# Side-chain replacements in a minibinder against a bacterial DUF6285 protein

The target was a bacterial DUF6285 domain-containing protein, of which the sequence used may represent a single domain. Its binding site was largely helical, combining nonpolar and charged side chains.

Target sequence: MPEPHARPATGPHDIPSAPELVAAVRTFLERDVVPAAEGRVRFHARVAANVLSMVERELRHGGPDAEAHAVRLAALGAADDADLARAIREGRLNDGDPELVRLLRESVRDKLRVANPAYLGES

Starting minibinder sequence: MSEKITKEEALAIFSDFFLNIPPDEDASVEDVKEGLEIAKMVAEHFDAEAAEFFEAAIKRLEAAQ

Structure prediction before any mutation:
Amino acid sequence: MPEPHARPATGPHDIPSAPELVAAVRTFLERDVVPAAEGRVRFHARVAANVLSMVERELRHGGPDAEAHAVRLAALGAADDADLARAIREGRLNDGDPELVRLLRESVRDKLRVANPAYLGES
Amino acid sequence: MSEKITKEEALAIFSDFFLNIPPDEDASVEDVKEGLEIAKMVAEHFDAEAAEFFEAAIKRLEAAQ
């Protein structure tokens, strides 16, 4: 009757992750609540669904993005953002250096993908 | 010292932030203001400087009332 231990996954996504649970609630808002609502309720349901989309993306990408940013900072010889800022202020790094600009643009793109991917032109 | 914006201008700011949602022209001024408060809270989570932008938009909308 009850399983004696957790059942092995039969497919790659059998057990919902936190972002999958968030996506389920967002989908309910978008598919069922927004079309059935009017006025104030519809407006705020759209807002809530959008906020859940942001949280969903943060849960999926936050860790990998933080790791990639740390690798980029290390490539510039900086231990963290404060150290990078200090290096620029002290003239050890030039904020117009093409490699510095390129690496930091990659981190900005990662942040925009989480916060507002429409600014990246994603389809 | 603050400039004023209309409800429609505030809706445009709001809809730029939530680009996956078309503007809802049926929204009241109060609904738009509440949406901007949520946008401010989200911006505070991701980037405190962006939160100041939304706080200013709220004040400009209030000044137009």

Target Phe43, Val47, Val51 and Met54 formed a hydrophobic strip, bordered by Arg40, Arg42, His44, Arg46, Asn50 and Glu58. The 65-residue binder met this surface with two helices and the loop between them. Each variant was compared with its parent, the best design up to that point. All structures and effects on binding were computed, and none was tested experimentally.

## p.Phe18Ala and p.Ile21Phe

The variant carrying p.Phe18Ala and p.Ile21Phe was predicted to bind less strongly than the parent. In the binder loop, Phe18 had lain against target Val47, Asn50, Val51 and Met54, and Ile21 against Arg46 and Asn50. The variant could not be placed reliably, possibly because alanine left much of the strip uncovered, although the two replacements were not separated.

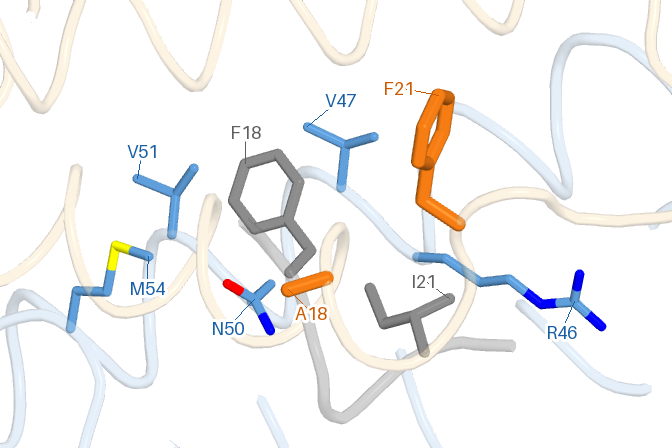
Replacements p.Phe18Ala and p.Ile21Phe on the parent's pose, with old side chains gray, new ones orange, and target Arg46, Val47, Asn50, Val51 and Met54 blue. Only one of the repeated predictions is pictured each time, with dashes for its possible hydrogen bonds; some don't hold up in repeat predictions, and the text doesn't count them.

## p.Phe14Leu

The consequence of p.Phe14Leu was a large improvement in predicted binding. In the binder's first helix, leucine kept the contact with target Phe43 but gave up Val47. In the loop, binder Asn20 gained a hydrogen bond to target Asn50 and binder Glu25 gained salt bridges to Arg42 and Arg46, while binder Ile21 left Arg46 and Asn50. The smaller side chain may have let the loop settle more favorably. This variant became the parent.

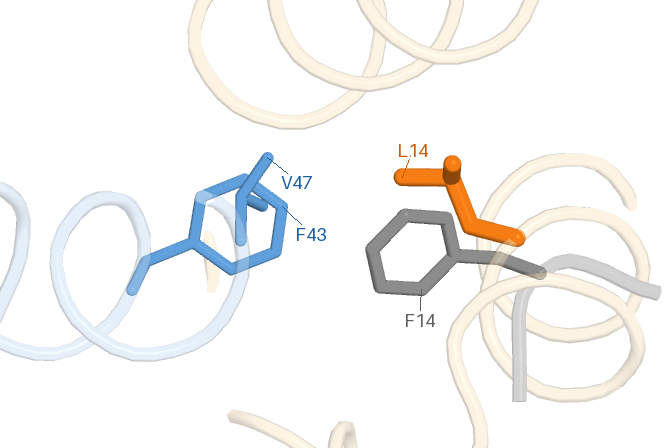
Replacement p.Phe14Leu beside target Phe43 and Val47.

## p.Ile38Leu

For the p.Ile38Leu variant, computed affinity fell relative to the parent. Ile38, in the binder's second helix, had rested on target Val47, whereas leucine reached both Val47 and Val51. The contacts did not explain the decline, though isoleucine's branching may have fitted the space better.

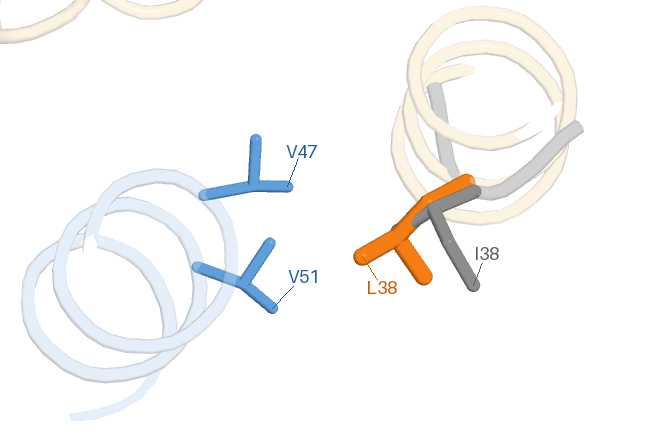
Replacement p.Ile38Leu beside target Val47 and Val51.

## p.Leu14Gly and p.Glu25Val

With p.Leu14Gly and p.Glu25Val, the modelled complex was probably looser than the parent's. Glycine lost the contact with target Phe43, valine lost the salt bridges to Arg42 and Arg46, and binder Asn20 no longer hydrogen-bonded to target Asn50. Removing either the nonpolar bulk or the negative charge could have been responsible.

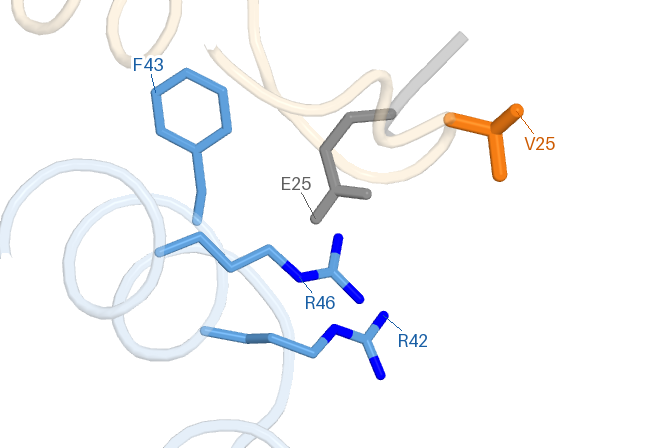
Replacement p.Glu25Val beside target Arg42, Phe43 and Arg46.

## p.Asn20His and p.Glu34Phe

What p.Asn20His and p.Glu34Phe did was reduce predicted binding sharply. Binder Asn20 had hydrogen-bonded to target Asn50 and the backbone of Arg46, whereas histidine only grazed Arg46. In the second helix, Phe34 still lay against target His44 but could not reproduce glutamate's hydrogen bond to it or the salt bridge to Arg40. Both polar losses plausibly contributed.

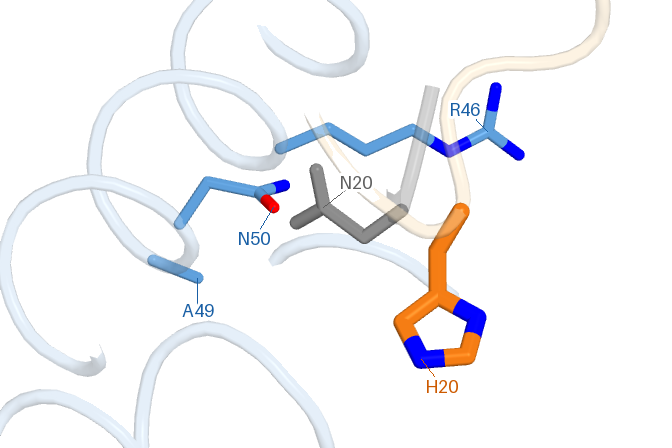
Replacement p.Asn20His beside target Arg46, Ala49 and Asn50.

## p.Phe18Asn and p.Asp31Gln

The variant carrying p.Phe18Asn and p.Asp31Gln was expected to bind far less strongly. Binder Phe18 had covered target Val47, Asn50 and Val51, while binder Asp31 had formed a salt bridge to Arg40 and a hydrogen bond to His44. No dependable arrangement emerged, perhaps because an aromatic anchor and a complementary charge were removed together.

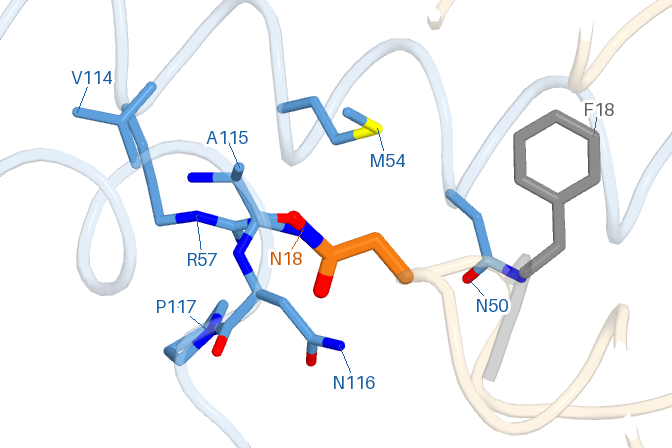
Replacement p.Phe18Asn with target residues including Asn50, Met54 and Asn116.

## p.Phe18Ile and p.Ile21Tyr

When p.Phe18Ile and p.Ile21Tyr were combined, predicted binding worsened greatly. In the parent, binder Ile21 lay against target Phe43 and Val47, next to the patch covered by Phe18. The variant's contacts could not be assigned with confidence. Hydrophobicity alone may have been insufficient at position 18, or tyrosine too bulky at 21.

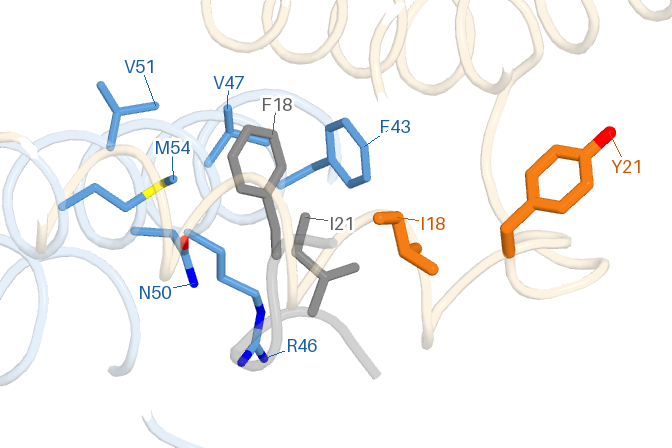
Replacements p.Phe18Ile and p.Ile21Tyr on the parent's pose, near target Phe43, Val47, Asn50 and Val51.

## p.Leu19Pro and p.Phe46Gln

For the variant with p.Leu19Pro and p.Phe46Gln, computed affinity rose. Binder Leu19 had contacted target Ala118, whereas proline only brushed Asn50. At the end of the second helix, binder Gln46 met target Ala115, replacing phenylalanine's contacts with Met54, Glu58 and Val114. Binder Glu25 also gained contact with target Phe43. Proline may have stiffened the loop, or an amide may have suited the edge of the site. Both replacements were carried forward.

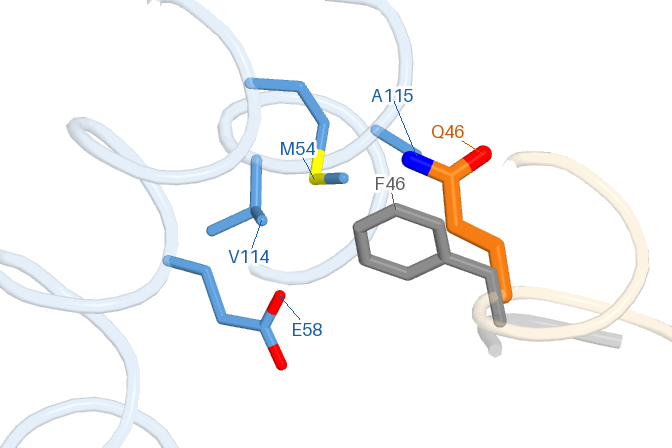
Replacement p.Phe46Gln beside target Met54, Glu58, Val114 and Ala115.

## p.Leu11Lys

With p.Leu11Lys, the modelled complex was probably much looser than the parent's. Leu11, in the binder's first helix, had only skimmed target Phe43, yet the variant had no reliable placement. So slight a contact hardly explained the result; lysine may instead have disturbed the binder's own hydrophobic packing or been repelled by the arginine-rich site.

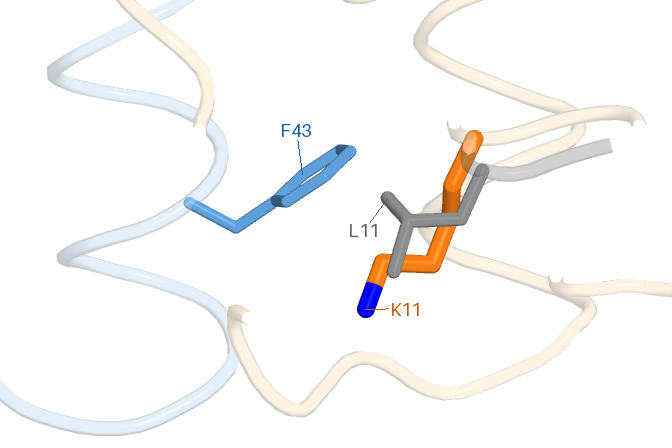
Replacement p.Leu11Lys beside target Phe43.

## p.Asn20Thr and p.Gln46Ala

The effect of p.Asn20Thr and p.Gln46Ala was to reduce predicted binding substantially. Threonine kept the hydrogen bond to target Asn50 but lost the one to the Arg46 backbone, and alanine scarcely reached target Ala115. Threonine was perhaps too short to bridge both partners, although its effect was not isolated.

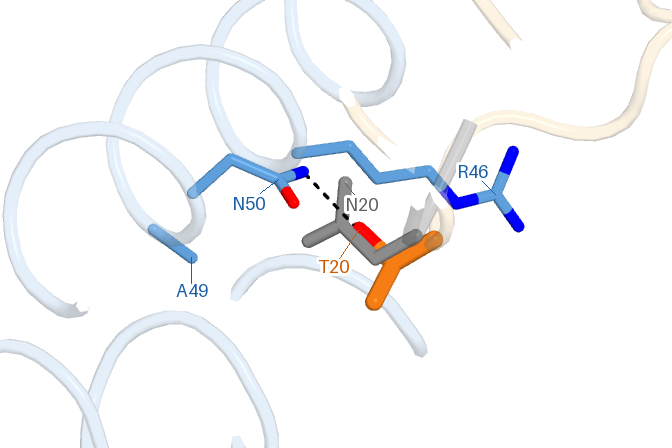
Replacement p.Asn20Thr beside target Arg46, Ala49 and Asn50.

## p.Phe18Gln and p.Gly35Phe

The variant carrying p.Phe18Gln and p.Gly35Phe was predicted to bind much less strongly, and its position on the target was uncertain. Glutamine put a polar group where the ring had covered target Val47 and Val51. Binder Gly35, in the second helix, had lightly touched target Phe43 and His44, so a phenyl ring there may also have caused crowding.

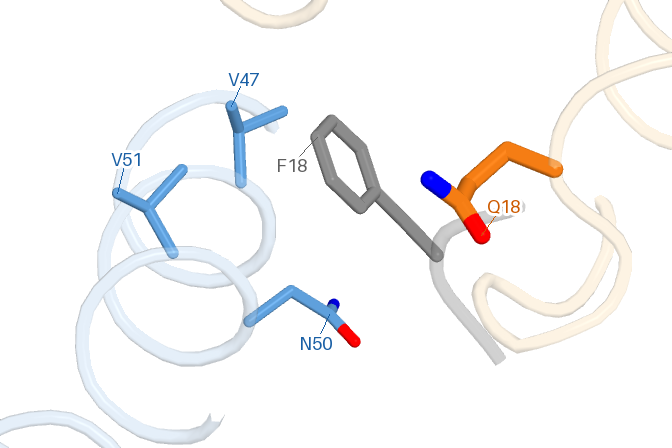
Replacement p.Phe18Gln on the parent's pose, beside target Val47, Asn50 and Val51.

## p.Val42Leu and p.Gln46Tyr

The consequence of p.Val42Leu and p.Gln46Tyr was a large decline in predicted binding. Binder residue 42 shifted from target Val51 to Met54, while tyrosine retained Ala115. Binder Phe18 also lost Val51, and Asn20 sat less closely against target Asn50. The added bulk on the second helix may have displaced these loop contacts.

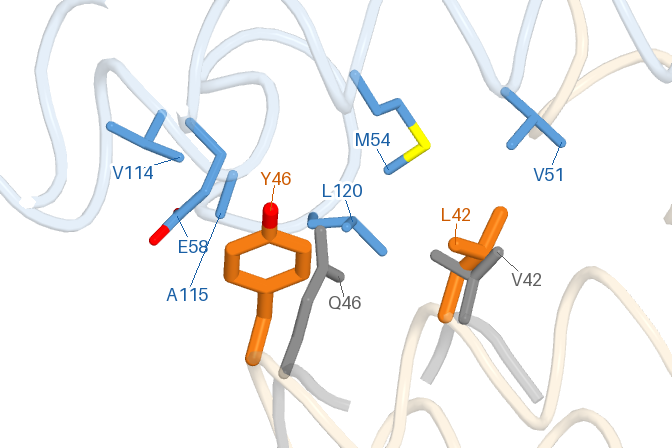
Replacements p.Val42Leu and p.Gln46Tyr near target Val51, Met54, Glu58 and Ala115.

## p.Pro19Ala

For the p.Pro19Ala variant, computed affinity fell steeply. Binder Pro19 had made only glancing contact with target Asn50, yet the alanine variant yielded no trustworthy complex. Since leucine had been tolerated in earlier parents, this loop position may have needed either proline's rigidity or leucine's nonpolar reach, and alanine offered neither.

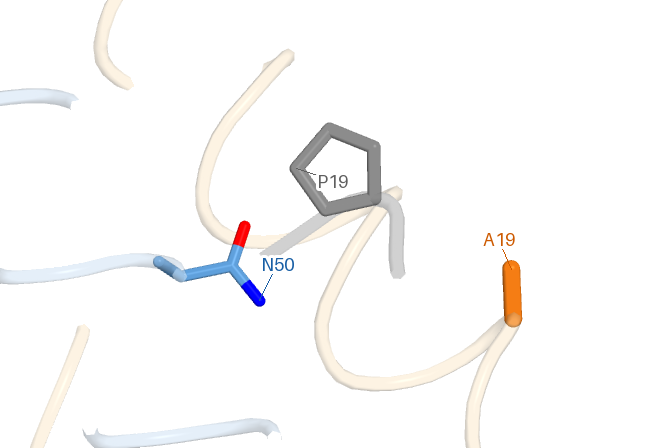
Replacement p.Pro19Ala on the parent's pose, beside target Asn50.

## p.Gln46Asn and p.Ala48Asp

With p.Gln46Asn and p.Ala48Asp, the modelled complex was probably tighter than the parent's. The shorter amide retained target Ala115, and binder Asp48, just beyond the second helix, lightly touched Asn116 where alanine had made no lasting contact. Binder Phe17 gained contact with target Asn116 and binder His45 with Met54, while the Asn20 backbone formed a hydrogen bond to target Arg46. These scattered gains suggested closer overall seating, attributable to neither replacement alone. Both were carried forward.

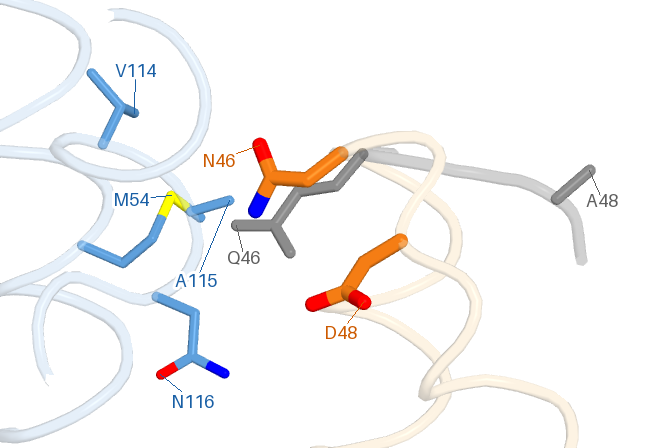
Replacements p.Gln46Asn and p.Ala48Asp beside target Met54, Val114, Ala115 and Asn116.

## p.Ala27Gly and p.Glu34Asp

What p.Ala27Gly and p.Glu34Asp did was leave predicted binding essentially as it was. Glycine weakened the loop's contact with target Phe43, and aspartate kept the Arg40 salt bridge but lost the hydrogen bond to His44. The conserved charge, with firmer contacts from binder Leu11 and Val32 to Phe43, may have compensated. The parent was retained.

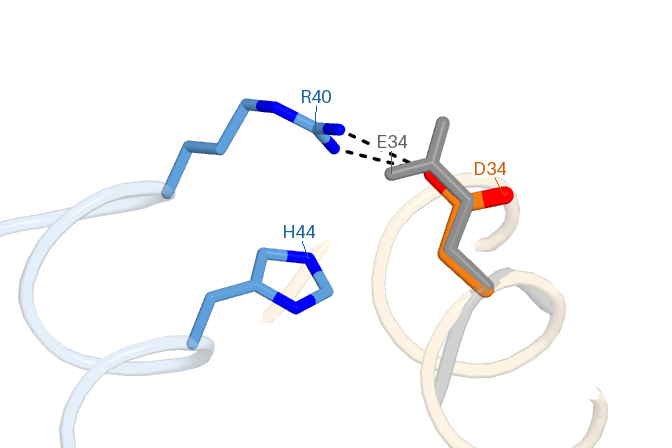
Replacement p.Glu34Asp beside target Arg40 and His44.

## p.Leu14Phe and p.Val32Leu

The variant carrying p.Leu14Phe and p.Val32Leu was expected to bind far less strongly. Binder Phe14 regained target Val47, and Leu32 in the second helix met target Phe43 more fully than valine had. However, binder Asn20 lost its hydrogen bonds with target Arg46, and binder Phe17 left Asn116. Consistent with the earlier comparison at position 14, extra bulk may have unseated the loop.

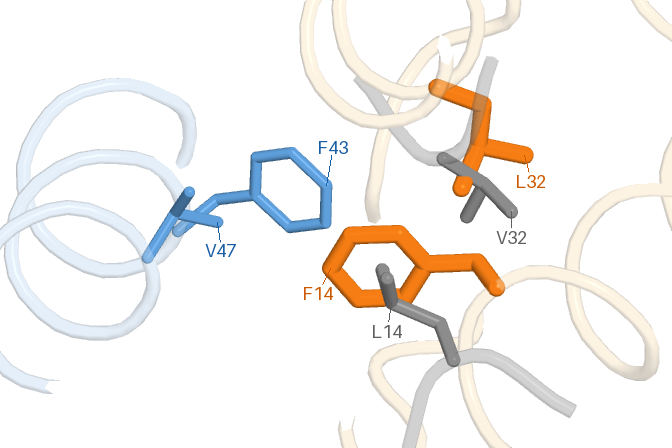
Replacements p.Leu14Phe and p.Val32Leu beside target Phe43 and Val47.

## p.Glu34Arg and p.Ile38Phe

When p.Glu34Arg and p.Ile38Phe were combined, predicted binding worsened greatly. Binder Glu34 had paired with target Arg40 and His44, and Ile38 had contacted Val47. No reliable binding mode remained. Arginine may have repelled Arg40, and phenylalanine may have fitted poorly where even leucine had been unfavorable.

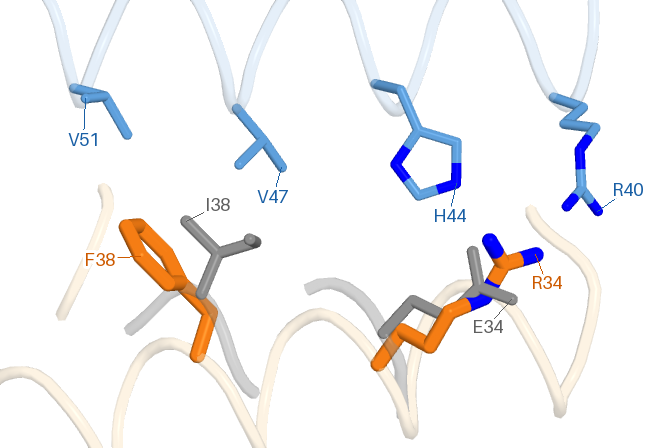
Replacements p.Glu34Arg and p.Ile38Phe beside target Arg40, His44, Val47 and Val51.

## The resulting design and the target's preferences

The best design carried p.Phe14Leu, p.Leu19Pro, p.Phe46Asn and p.Ala48Asp. It was predicted to bind far more strongly than the starting design, through a confidently modelled interface.

Final sequence: MSEKITKEEALAILSDFFPNIPPDEDASVEDVKEGLEIAKMVAEHNDDEAAEFFEAAIKRLEAAQ

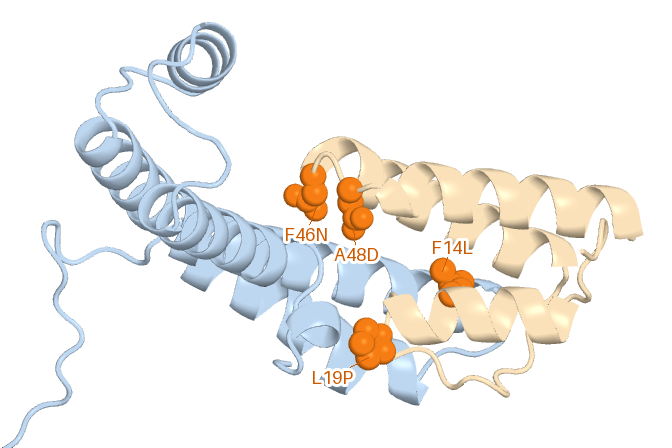
The final complex, with the target pale blue, the binder pale orange and side chains differing from the start as orange spheres.

The predictions favored closely sized nonpolar side chains along the target's hydrophobic strip: binder Leu14 on Phe43, Phe18 across Val47 and Val51, Ile38 on Val47, and Val42 on Val51 and Met54. Around the strip, they favored binder Asn20 bridging target Arg46 and Asn50, an acid at position 25 facing Arg46, and acids at 31 and 34 facing Arg40 and His44. Binder His45, never varied, hydrogen-bonded to target Glu58. Proline at 19, a small amide at 46 and aspartate at 48 completed the preferred binder.

Single replacements argued against phenylalanine at binder position 14, leucine at 38, lysine at 11 and alanine at 19. With less certain attribution, paired replacements argued against removing Phe18 or Asn20, neutralizing or reversing the acids, and enlarging side chains along the second helix.